An antibody Fv against a PqqD family protein

The binder covers a surface of this PqqD family protein where an exposed strand edge lies beside a helix bearing aromatic and acidic side chains. The structures are models, and each gain, loss or tie in binding is computed rather than measured.

Target sequence: MTYINQKRKEVRTIQIEQELMLHDPAVHKVYVLNPTAVCVWDLCDGKHTIEQMVAAVSTQFDNTAQADISEDVQQTLDWFSEYGLLEKKGS

Starting Fv: VH: QVQLVESGGGLVKPGGSLRLSCVSSGFTFSKYDMSWVRQAPGGGLEWVANIDNKSAVRYYVDSVKGRFTSSRDNTKNSLFLQLNSLRAEDTGIYYCTREQDGLGNWGQGTLVTVSS VL: DVVLTQSPLSLPVILGQPASISCRSSQSLVDDDGDNQLNWFQQRPGQSPRRLIYKATNRDSGVPERFSGSGSGTDFTLEISRVEAEDVGIYYCMQSLNGNYTFGQGTKVEIK

Binder residues carry H: or L: for the heavy or light chain, numbered sequentially along each; target residues have no prefix. At the start, H:A56, H:R58, H:Y60 and H:D62 form backbone hydrogen bonds with N34, V32, V30 and H28, while CDR-H2 side chains reach the helix at D72, Q75, W79 and Y83. Each trial builds on the best design so far, called the reference.

1. The mutation is G to K at position L:99, in CDR-L3, where glycine only grazes E82 and Y83. In this variant, predicted binding is much stronger than in the starting design, and it becomes the reference. The lysine lies against both residues and forms a salt bridge with E82, while H:Y59 settles onto Y83. Filling this space with a long, positive side chain probably outweighs the hydrogen bonds lost elsewhere to K29 and Y83.

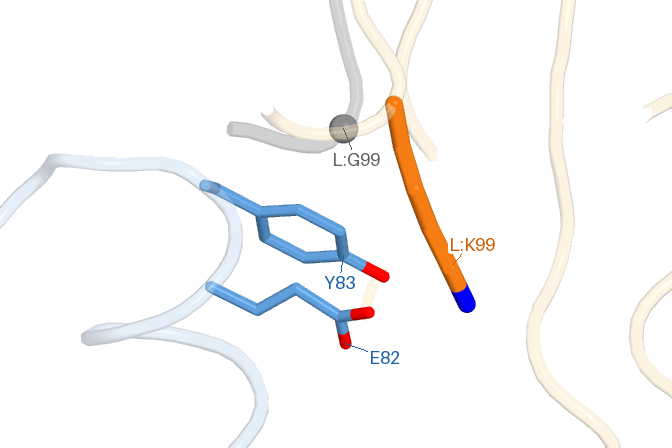
G to K at position L:99 beside E82 and Y83, with the old residue gray, the new one orange and target residues blue. These views use one predicted model apiece and draw its polar contacts as dashes; the text goes by what most predictions agree on, which may be fewer bonds.

2. This trial combines V to I at position H:57, which rests on Y31, L33 and Y83, with K to G at position L:99, the partner of E82 and Y83. The computed change in binding is a decrease, so the reference stays. Isoleucine additionally reaches W79 and F80, but glycine gives up the lysine's packing and salt bridge. Given trial 1, that loss is the likelier cause.

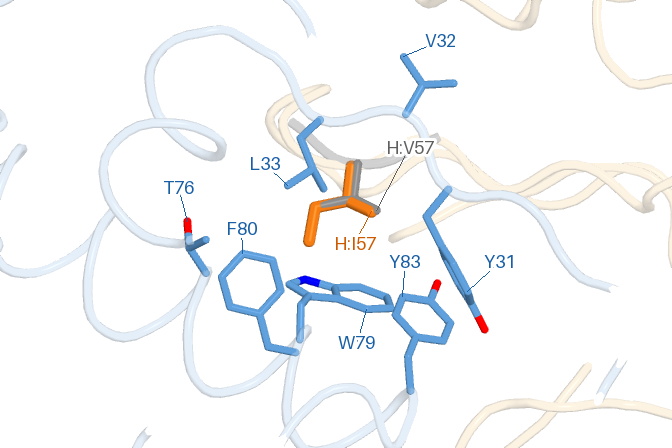
V to I at position H:57, among Y31, L33, W79, F80 and Y83.

3. In CDR-H2, D to E at position H:52 alters a contact with W79, and K to V at position H:54 replaces the salt-bridge partner of D72. With these mutations, the modelled binder appears to hold the target far less tightly, and both are dropped. No reliable pose emerges. Losing the charge pair or crowding W79 could each be responsible.

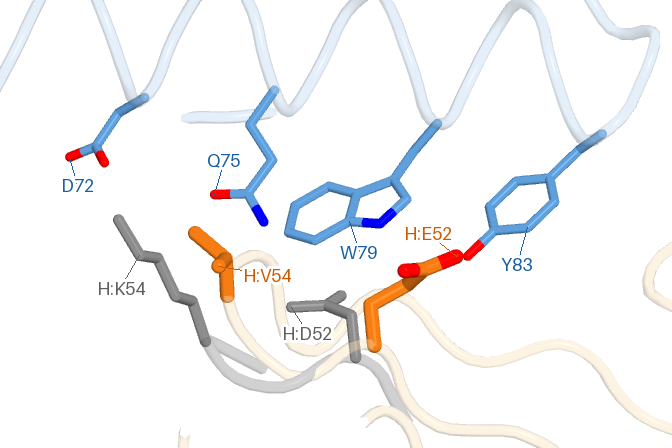
D to E at position H:52 and K to V at position H:54, overlaid on the earlier pose near D72, Q75, W79 and Y83.

4. Next is V to M at position H:57, where valine sits against Y31, L33 and Y83. With methionine built in, the target is expected to find the binder a much looser partner, and valine stays. Methionine keeps those contacts and adds F80, so the contacts alone do not explain the drop. A long, flexible chain may suit this hollow less well than a compact, branched one.

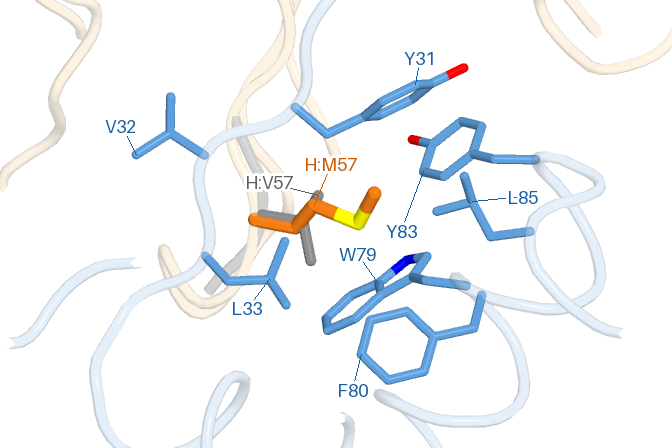
V to M at position H:57, surrounded by Y31, L33, W79, F80 and Y83.

5. The mutation N to K at position L:98 replaces a CDR-L3 residue that skims E82 and Y83. The prediction is a large regression from the reference, which stands. This lysine ends up near the target's K88, and H:N53 loses its hydrogen bond to Q75. Repulsion between like charges is a plausible cause, just one position from where lysine helps.

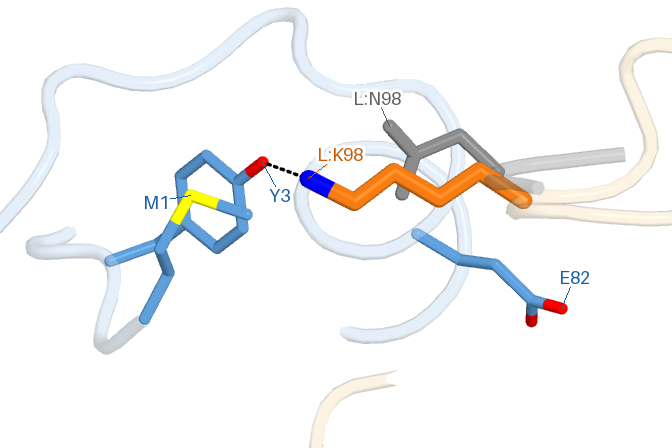
N to K at position L:98, with M1, Y3 and E82.

6. Here G to A at position H:104, in CDR-H3, accompanies Q to E at position L:37, in CDR-L1; neither site touches the target consistently. Predicted binding is about as strong as in the reference, and neither is kept. The new residues also make no lasting contact. The salt bridge from L:K99 to E82 disappears without evident cost, hinting that this lysine's packing matters more than the ion pair.

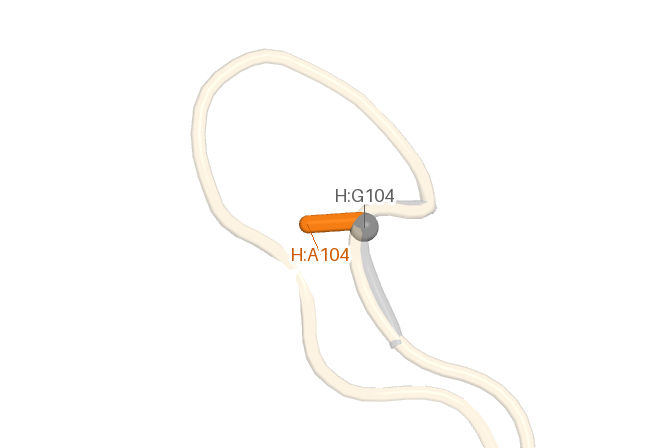
G to A at position H:104, with no target residue near enough to draw.

7. This trial pairs S to P at position H:55, which brushes N34, with K to L at position L:99, which lies on E82 and Y83. Computed binding shows a large decrease, and the pair is discarded. The complex cannot be placed with confidence. Proline may distort CDR-H2 beside its backbone pairing, or leucine may sit poorly against acidic E82; the trial cannot separate them.

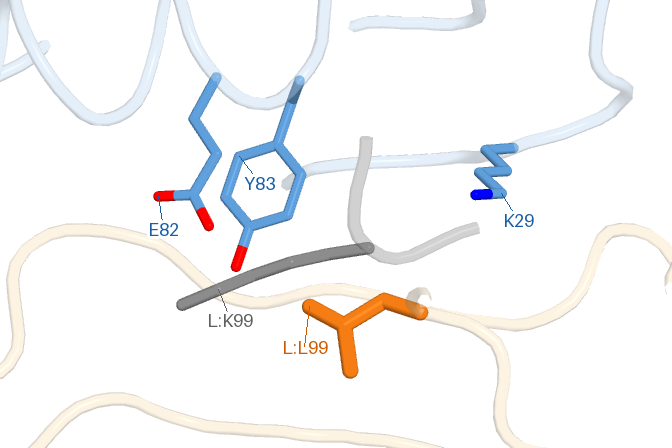
K to L at position L:99, with K29, E82 and Y83.

8. Now V to I at position H:57 is made alone, at the contact with Y31, L33 and Y83. The modelled binder appears to grip more tightly and becomes the reference. Isoleucine trades L33 for W79 and F80. Unlike methionine, it keeps valine's branching near the backbone, which may let it fill the aromatic hollow with little added flexibility. This also assigns the loss in trial 2 to glycine at L:99.

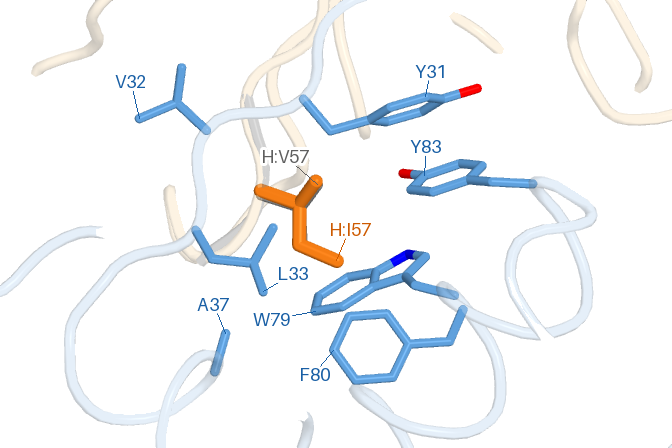
V to I at position H:57, with Y31, L33, A37, W79, F80 and Y83.

9. The mutations are R to W at position H:58, which pairs with E19 and lies along V32, and D to Q at position L:32, now only glancing K88. The target is expected to find this binder a looser partner, so neither is retained. Tryptophan preserves the backbone bond and packing at V32 but loses the E19 salt bridge, and glutamine has no stable contact. Removing complementary charge at either site could account for the result.

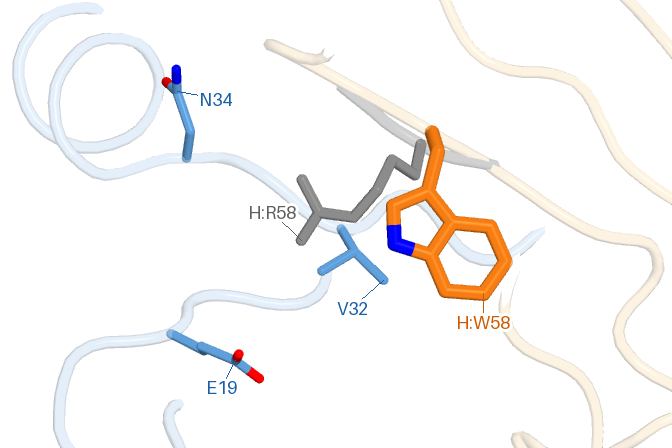
R to W at position H:58, beside E19, V32 and N34.

10. Here D to T at position H:52, against W79, comes with K to G at position L:99, against E82 and Y83. The prediction falls far below the reference, which is unchanged. Threonine still meets W79, but glycine hardly reaches E82, and H:Y59 leaves Y83. The missing lysine probably explains part of the loss; threonine's share is unknown.

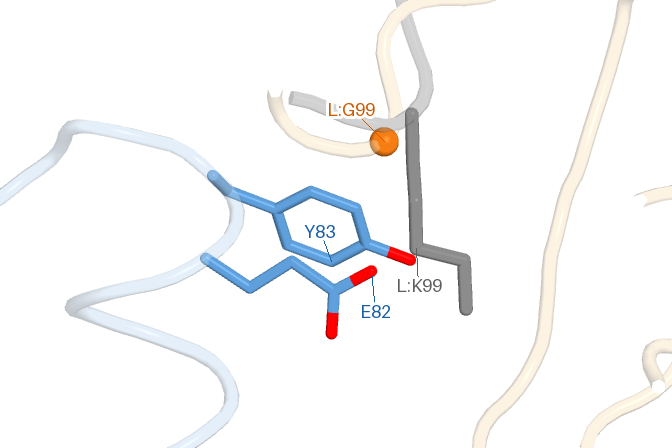
K to G at position L:99, beside E82 and Y83.

11. The single mutation Q to S at position H:100 changes a CDR-H3 residue with no persistent target contact. In this variant, predicted binding roughly matches the reference, and the change is not adopted. Serine makes no regular contact either, consistent with a tolerant site outside the interface.

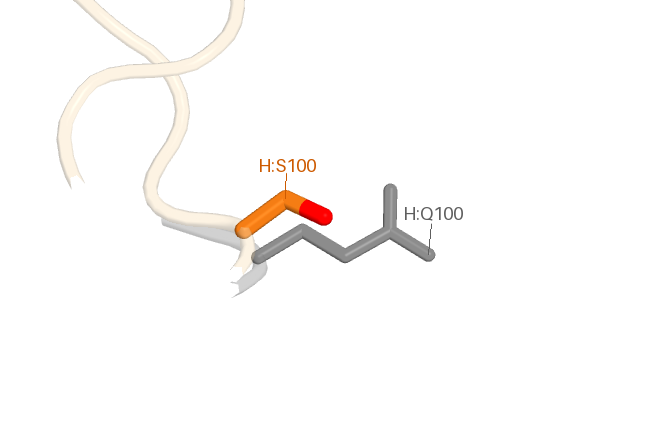
Q to S at position H:100, with no target residue within drawing range.

12. This trial joins D to S at position H:33, in CDR-H1 at the fringe of W79 and Y83, to K to G at position L:99, which rests on E82 and Y83. The computed change is a steep decrease, and both are set aside. Neither new residue engages the target, and hydrogen bonds from H:D62 to H23 and L:D1 to H28 vanish. Glycine is already a predicted liability here, so little can be concluded about serine.

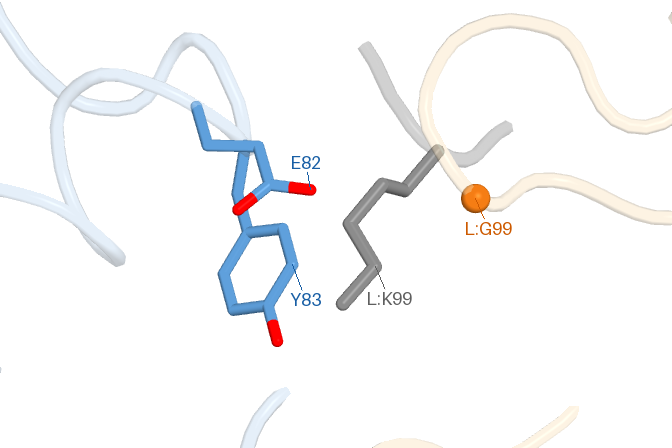
K to G at position L:99, shown with E82 and Y83.

13. The mutations are S to N at position H:55 and D to E at position L:32, which lightly touch N34 and K88, respectively. The modelled binder appears to bind about as tightly, and the reference stays. Asparagine gains a hydrogen bond to N34 involving the backbone, and glutamate meets Y3, while H:R58 stops packing against V32. These shifts may simply offset one another.

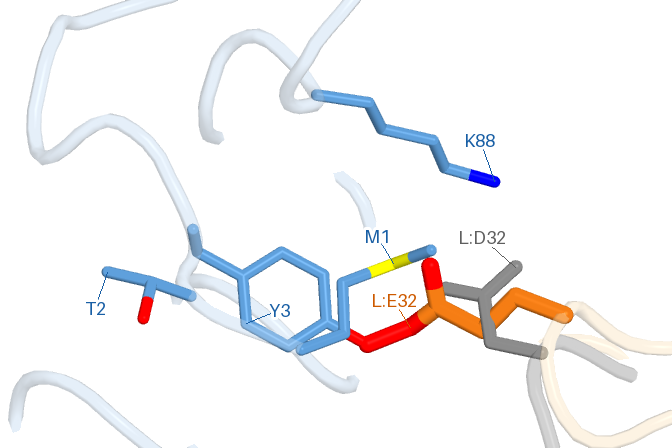
D to E at position L:32, with M1, T2, Y3 and K88.

14. Next, Y to N at position H:32, in CDR-H1, is combined with Q to S at position H:100; neither old residue holds a target contact. The target is expected to find this a tighter partner, and both mutations enter the reference. The new residues also stay clear of the target, so contacts offer no explanation. Since serine alone is neutral in trial 11, the asparagine seems to matter, by itself or together with it.

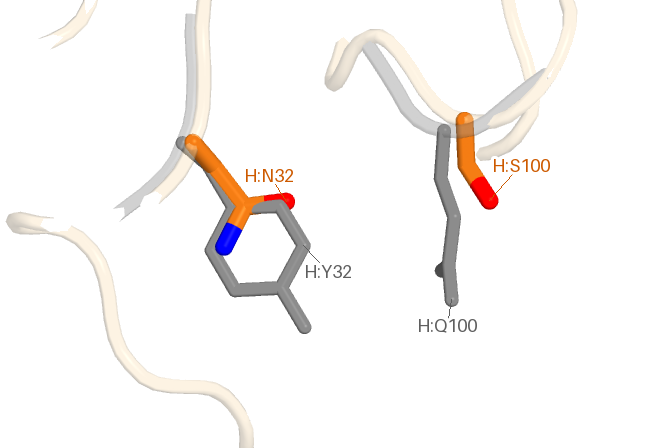
Y to N at position H:32 and Q to S at position H:100, with no target residue close enough to show.

15. Here D to S at position H:33, bordering W79 and Y83, accompanies V to L at position L:30, a CDR-L1 site off the interface. The prediction is a marked regression, leaving the reference in place. Serine only grazes W79, and leucine makes no firm contact. H:N50 gains a hydrogen bond to Y83, H:Y59 replaces H:W47 against K29, and H:D62 loses its bond to H23. These mixed changes do not clearly explain so large a drop.

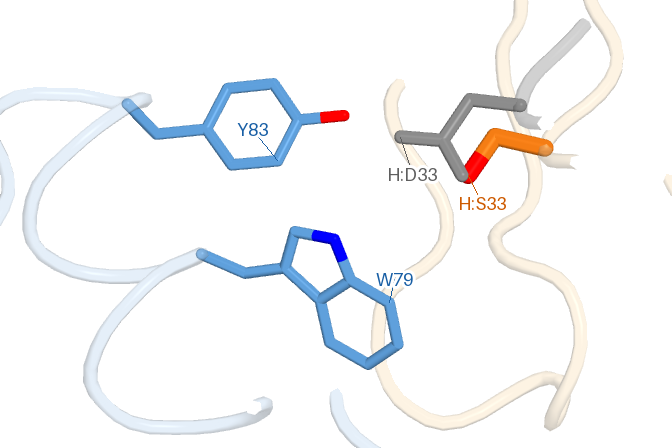
D to S at position H:33, near W79 and Y83.

16. The mutation D to Y at position H:52 replaces the aspartate lying against W79. In this variant, predicted binding is far weaker than in the reference, and aspartate stays. There is no trustworthy pose to inspect, but the space beside W79 may be too small for an aromatic ring, or aspartate may help shape the loop.

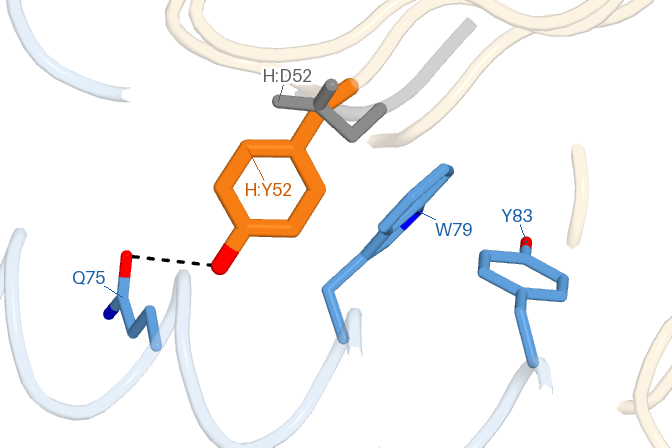
D to Y at position H:52, with Q75, W79 and Y83.

17. This trial combines D to S at position H:33, at the edge of W79 and Y83, with L to T at position H:103, a CDR-H3 residue without sustained target contact. Computed binding increases, and both are kept. Serine skims W79 and threonine stays off the target. Elsewhere H:N50 bonds to Y83, H:Y59 takes over from H:W47 at K29, and H:Y60 meets V32. The effect may be indirect, but trial 15 shares the serine and several of these shifts with the opposite outcome, so neither mutation can be credited alone.

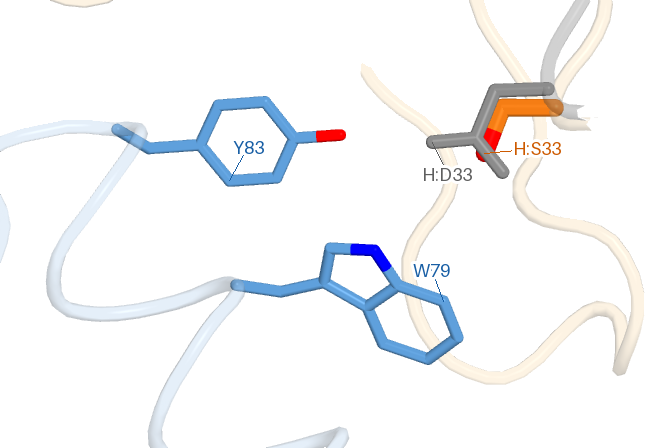
D to S at position H:33, alongside W79 and Y83.

The best design is that of trial 17, predicted to bind far better than the start, with a confidently modelled interface. It carries H:N32, H:S33, H:I57, H:S100, H:T103 and L:K99.

Final Fv: VH: QVQLVESGGGLVKPGGSLRLSCVSSGFTFSKNSMSWVRQAPGGGLEWVANIDNKSAIRYYVDSVKGRFTSSRDNTKNSLFLQLNSLRAEDTGIYYCTRESDGTGNWGQGTLVTVSS VL: DVVLTQSPLSLPVILGQPASISCRSSQSLVDDDGDNQLNWFQQRPGQSPRRLIYKATNRDSGVPERFSGSGSGTDFTLEISRVEAEDVGIYYCMQSLNKNYTFGQGTKVEIK

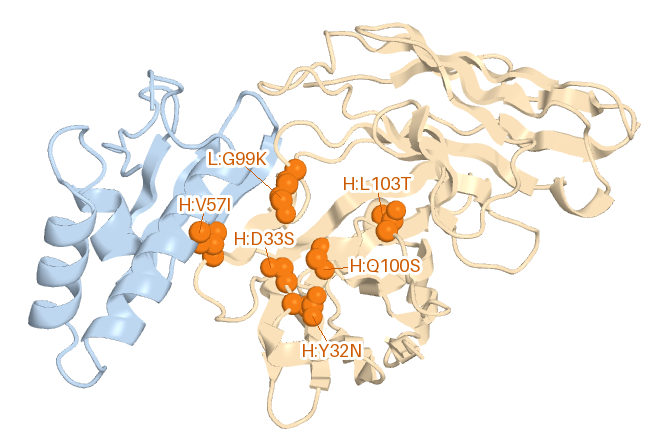
The whole final complex, with the target pale blue, the binder pale orange and side chains that differ from the start as orange spheres.

The predictions favor a binder that pairs its backbone with the target from H28 to N34, through H:56, H:58, H:60 and H:62, and packs closely around Y83. At H:57 they prefer a branched hydrophobic residue, isoleucine over valine, against Y31, W79, F80 and Y83. At L:99 they prefer lysine, long enough to lie across E82 and Y83. The best model also keeps the small H:D52 beside W79 and complementary charges at H:K54 with D72, H:R58 with E19 and L:D32 with K88, although none of those three pairs is tested alone.

They disfavor methionine at H:57, glycine at L:99, tyrosine at H:52 and a positive charge at L:98 near K88. Mutations in CDR-H1 and CDR-H3 that scarcely meet the target can still improve predicted binding, but are best judged in the combinations in which they are made.